User: How does this 68-residue minibinder sit on its target, an actinomycete glutathione S-transferase?

Target: MTELLHLTEPGLWEAALAAGVYEGSTRGRTLAEEGFIHCSLPEQLEAVAALVYGDHPGPLVVLVIDTELVDVPIRYEAPAPGAPEYPHLYGPLPTSAVVEVRPWAAA

Starting binder: NNADPNSPEFQRVKRDSEILAKILHRQGKLSDFTFFIWEFMIEKAIREADLQGLQELLDFLEDVAARN

Predicted complex (target, then binder):
């Protein structure tokens, strides 16, 4: 099983459970606005949390995604030349592809 | 090896990179994540007087702007 991680707000995840699909992307942006859902490899998550959510006062959750259950294209893309590549999901994430939801423990 | 950071060319590329990244971010064409990565890389290139790297970032930003 290849795992991808997605850091998000609990309210967005709860709305996704009700809808059957998750359509957020990165903080403050939807799949429709960004064109993809921004995900992380396990070794990338702490840095993403610090950059994007470092000033966030509320709780966060990590969605653990099984790529074998994802039915949309996955592309590994960098945000700028010379930056690391991050996994991008090009379509809605079925909630059934999320095999675990962990609380994010802020450092 | 490093460019002269006070040269007119370096100052132009620095200004253009900083301004374009902010414009694209305000227009909703960059996520906060992408914008913070771009700011970090622009700042690093400036600090290291890396004109070639800064020009490559500017070229990339111009491509993003053209994708409308």
């Amino acid at each position: 099983m290849t795992e991808l991680l997605h850091l998000t707000e609990p309210g967005l995840w709860e709305a996704a459970l009700a809808a059957g699909v998750y359509e957020g992307s990165t903080r403050g942006r939807t799949l429709a606005e960004e064109g993809f859902i921004h995900c992380s490899l396990p070794e990338q998550l702490e840095a993403v949390a610090a950059l994007v959510y470092g000033d966030h006062p509320g709780p966060l959750v990590v969605l653990v995604i099984d790529t074998e259950l994802v039915d949309v294209p996955i592309r590994y893309e960098a945000p700028a030349p010379g930056a690391p590549e991050y996994p991008h999901l090009y379509g809605p994430l079925p909630t059934s592809a999320v095999v675990e939801v962990r609380p994010w423990a802020a450092a | 090896n490093n460019a002269d950071p006070n040269s007119p060319e370096f100052q132009r590329v620095k200004r253009d990179s900083e301004i374009l990244a902010k414009i694209l971010h305000r227009q909703g064409k960059l996520s906060d994540f992408t914008f913070f990565i771009w700011e970090f890389m622009i700042e690093k290139a400036i600090r290291e007087a890396d004109l070639q790297g800064l020009q490559e970032l500017l070229d990339f930003l111009e491509d993003v702007a053209a994708r409308n």

Reply: Its second helix supplies most of the interface. Binder F33 nestles among target H38, L51, V52, P79 and Y86, while I37 bridges target L51 and P79. Binder T34, W38, M41 and, from the third helix, F60 line the target's P79 to A83 loop. Binder G28 makes a backbone hydrogen bond to target R29. All structures and binding effects here, however plausible, are computed rather than measured.

User: Each step builds on the best design so far, the parent. E56F replaces a third-helix glutamate that grazes target P81. Is weaker binding predicted?

Reply: Yes, far weaker binding is predicted. No reliable pose emerges, so poor tolerance of a bulky ring here is only a guess.

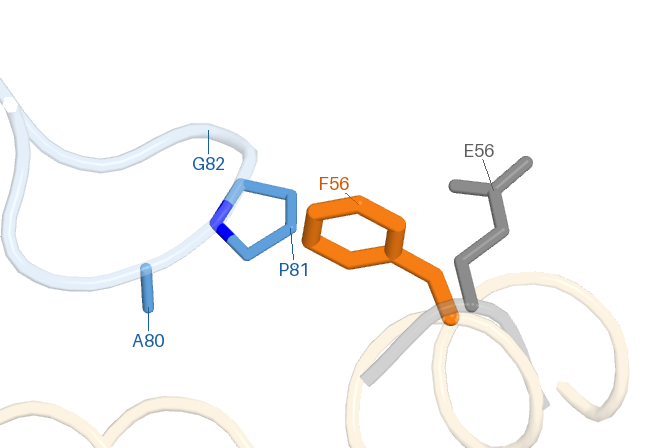
E56F laid onto the parent's pose, with the old side chain gray, the new one orange and target A80, P81 and G82 blue. Each close-up shows one of several predicted models, with close polar atoms joined by dashes; the description keeps to bonds found in a majority of the models.

User: Binder F60 rests against target P79, A80 and P81. How does F60Y affect the bound state?

Reply: Its predicted stability is about the same, so the parent stays. Tyrosine keeps only target P81, which binder W38 now also meets, perhaps compensating.

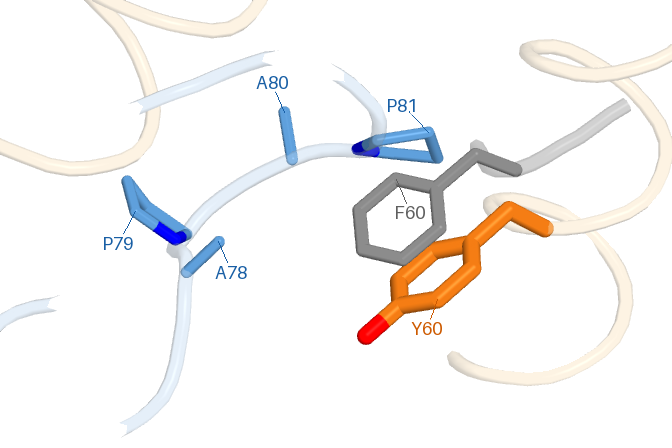
F60Y beside target A78, P79, A80 and P81.

User: Binder F36 leans on target L51, while W38 covers target P79 and A80 and hydrogen-bonds to the P79 backbone. Does F36K+W38T improve predicted binding?

Reply: Yes, predicted binding improves greatly, and this becomes the parent. K36 still lies against target L51 and adds a hydrogen bond to its backbone, while T38 only brushes target A80. Lysine's long stem and polar tip may suit this spot, but neither substitution can be credited alone.

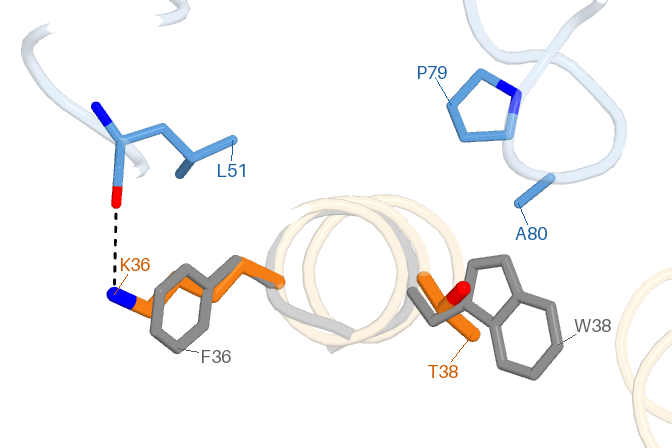
F36K+W38T with target L51, P79 and A80.

User: Binder F33's pocket now includes target V48, and F60 meets target A80 and P81. Is F33L+F60T modelled as tighter or looser?

Reply: Looser, by prediction. L33 loses target V48, P79 and Y86, and T60 keeps only target P81, although binder I37 picks up target Y86. Both smaller side chains probably cover too little surface, but their shares are unclear.

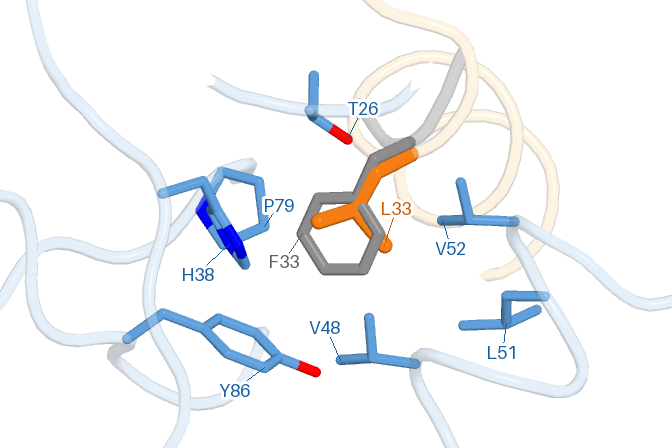
F33L amid target H38, V48, L51, V52, P79 and Y86.

User: F33Y adds a hydroxyl to the ring in that pocket. Is it expected to bind less well?

Reply: Yes, weaker binding is expected. Y33 gains target T26 but loses V48, L51 and Y86. The hydrogen bonds from binder G28 and K36 vanish, though S31 forms one to target E34. The largely nonpolar pocket may accept a hydroxyl only by shifting the binder.

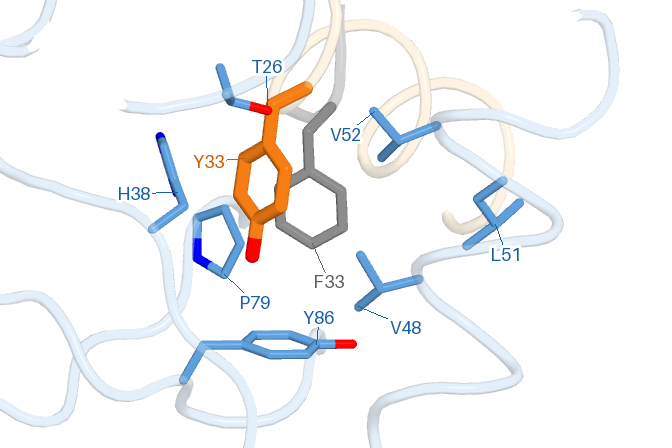
F33Y amid target T26, H38, V48, L51, V52, P79 and Y86.

User: E56A trims the glutamate grazing target P81. What happens to the bound state?

Reply: It is modelled as essentially unaltered, and the parent stays. Alanine also grazes target P81, suggesting the charge is dispensable.

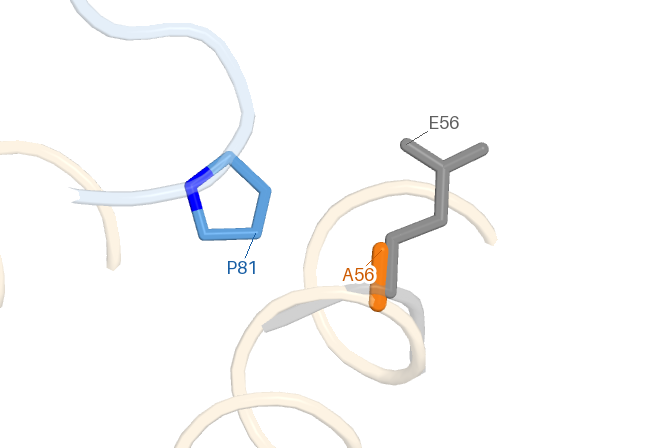
E56A beside target P81.

User: F33V+K36E changes the pocket ring and the lysine bonded to target L51. Is computed binding improved?

Reply: No, predicted binding declines sharply, with no dependable pose. Valine probably underfills the pocket, and glutamate cannot donate lysine's hydrogen bond. Either could be responsible.

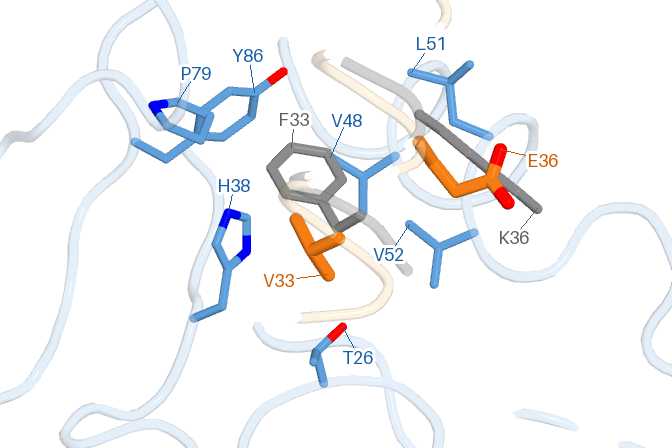
F33V+K36E with target residues including H38, L51, V52 and Y86.

User: Binder loop residue S31 skims target T26, R29 and E34, as E56 does target P81. Is S31K+E56D predicted to be tighter or looser?

Reply: Much looser, as computed. K31 meets target E34 and hydrogen-bonds to its backbone, but binder G28 and K36 lose their hydrogen bonds, and F33 loses target V48. The longer side chain may unseat the binder, though D56, still grazing target P81, could contribute.

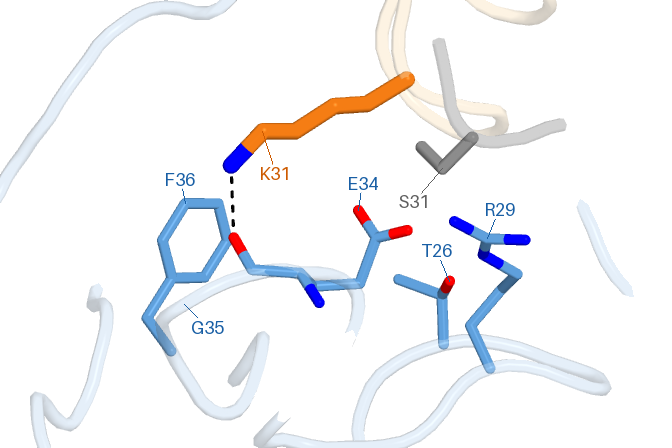
S31K near target T26, R29 and E34.

User: Binder M41 lies on target G82 and A83, and F60 on target A80 and P81. Is weaker binding expected from M41Q+F60W?

Reply: No, comparable binding is expected, so the parent stays. Both positions keep their contacts, and Q41 adds hydrogen bonds to the backbone of target P81 and G82. These may merely replace bonds to water.

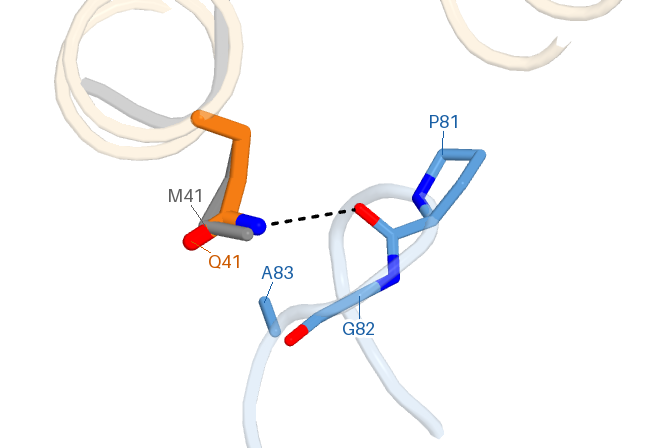
M41Q beside target P81, G82 and A83.

User: Binder K22, in the first helix, has no lasting target contact. How would you characterise K22R's impact?

Reply: The bound state is predicted to be about as stable, and K22 stays. Arginine makes no lasting contact either, which probably explains this, although binder F33 loses target L51.

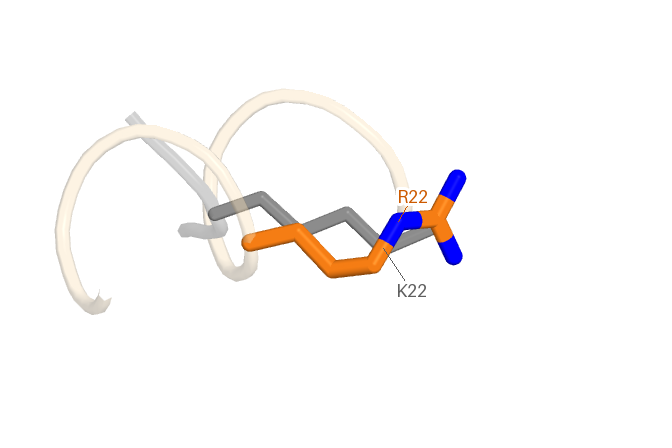
K22R, with no target residue close enough to draw.

User: Q27R+M41A changes a first-helix residue without steady contact and the methionine on target G82 and A83. Does modelled binding improve?

Reply: No, predicted binding declines. R27 remains unengaged, while A41 gives up both contacts and merely brushes target P81. Lost reach at 41 is the likelier cause, though it is not isolated.

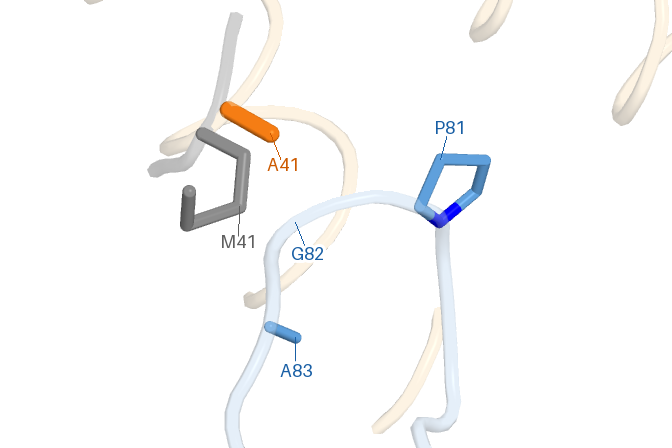
M41A beside target P81, G82 and A83.

User: Binder loop residue L30 has no steady target partner, while I37 spans target L51 and P79. Is L30F+I37E expected to be tighter or looser?

Reply: It is predicted to be looser. F30 skims target R29, and E37 retains isoleucine's partners. Placing a charge between nonpolar residues is plausibly costly, though F30 may share the blame.

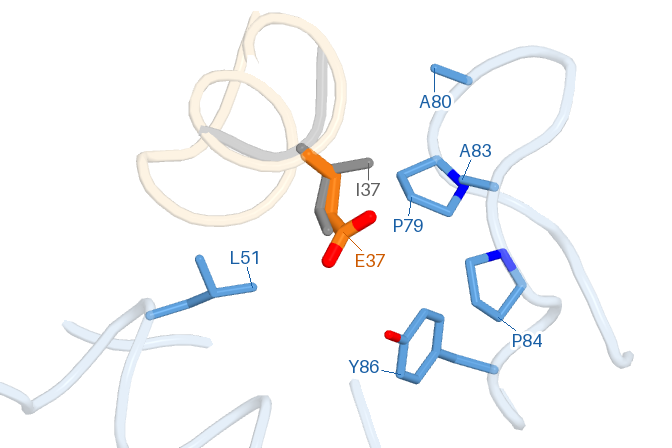
I37E with target residues including L51, P79 and Y86.

User: F60I removes the ring against target A80 and P81. Is it predicted to bind less well?

Reply: Yes, far weaker binding is expected, with no trustworthy pose. Since variants with tyrosine or tryptophan hold up, a flat aromatic face against the proline seems to matter.

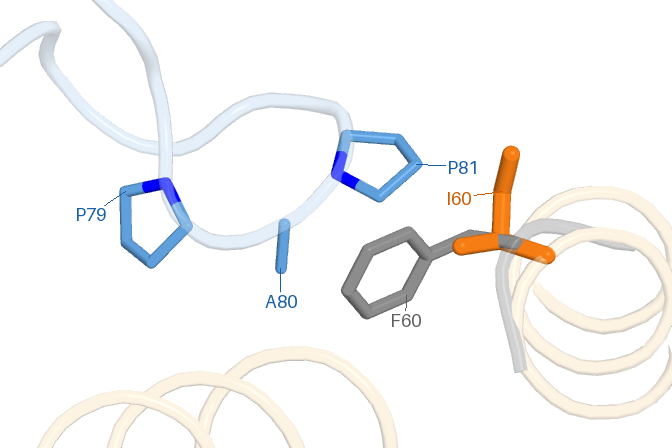
F60I with target P79, A80 and P81.

User: Binder F40, in the second helix, makes no steady target contact. What does F40Q do to the bound state?

Reply: It is predicted to stabilise it, and Q40 is carried forward. Glutamine only brushes target L51, so the contacts do not explain the gain.

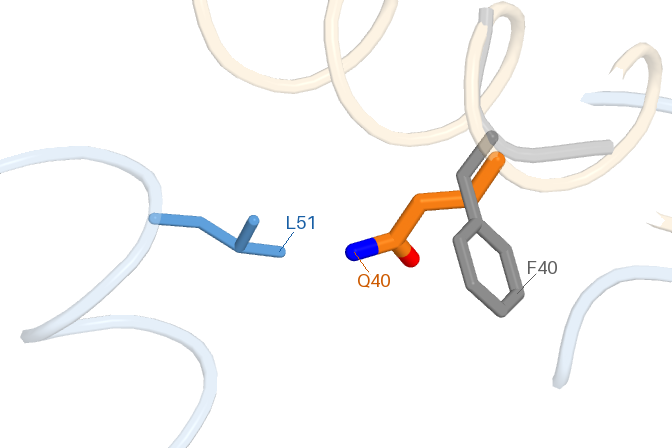
F40Q near target L51.

User: Binder G53, in the third helix, also lacks a steady contact. Does G53L improve on the parent?

Reply: Yes, predicted binding improves, making this the parent. L53 and binder E56 now press against target P81, while binder T34 leaves target P79. Leucine probably helps enclose the proline, and may also steady the helix better than glycine.

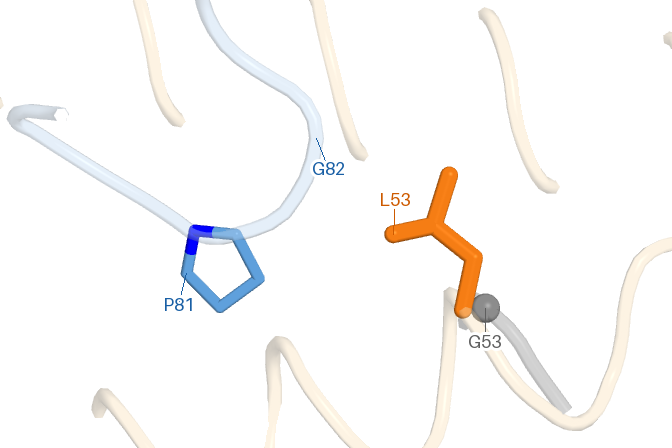
G53L beside target P81 and G82.

User: K36L+I37F replaces the lysine bonded to target L51 and the isoleucine across target L51 and P79. Is it modelled as tighter or looser?

Reply: Far looser, by prediction. Both keep their packing partners, and F37 adds target A83, P84 and Y86, but L36 cannot make the hydrogen bond. That loss, or crowding by the ring, may outweigh the extra contacts.

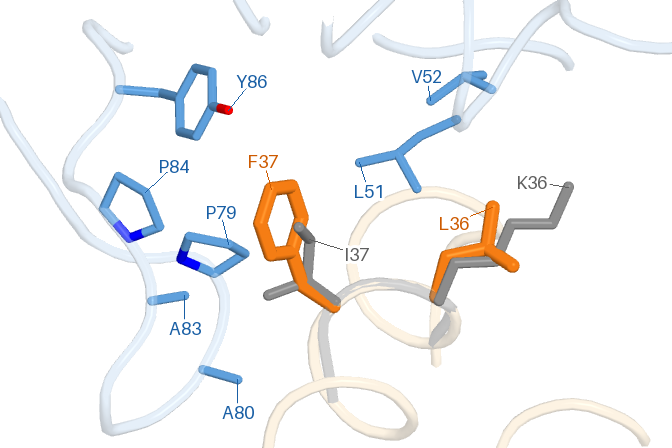
K36L+I37F with target L51, P79, A83, P84 and Y86.

User: Which design comes out best, and what does this target want?

Reply: The best carries F36K+W38T+F40Q+G53L and is predicted to bind far better than the start, with a confidently modelled interface.

Final binder: NNADPNSPEFQRVKRDSEILAKILHRQGKLSDFTFKITEQMIEKAIREADLQLLQELLDFLEDVAARN

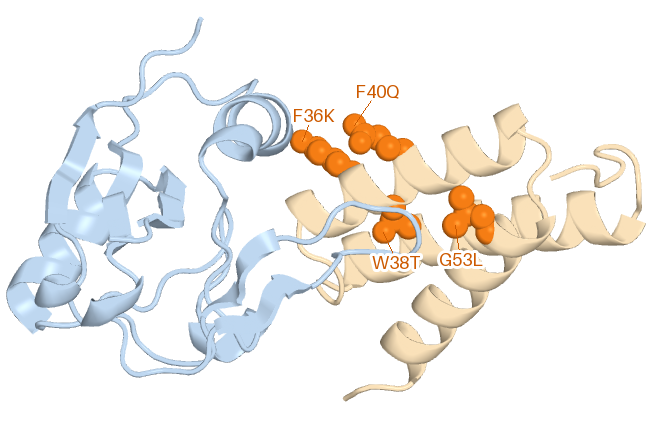
The final complex, with the target pale blue, the binder pale orange and side chains differing from the start as orange spheres.

The predictions favor phenylalanine at binder position 33, filling the pocket of target H38, V48, L51, V52, P79 and Y86. Around it they favor nonpolar I37, a lysine at 36 bonded to the target L51 backbone, and an undisturbed bond from G28 to target R29. Along target A80 to A83, they favor a long side chain at binder 41, leucine at 53 and an aromatic ring at 60, with E56 and L57 also surrounding target P81. Polar T38 and Q40 fit the binder's margins.

They disfavor tyrosine at 33, phenylalanine at 56 and isoleucine at 60. Less certainly, because these come from paired substitutions, they also disfavor shrinking 33 or 41, replacing K36, putting charge or bulk at 37, and lysine at 31.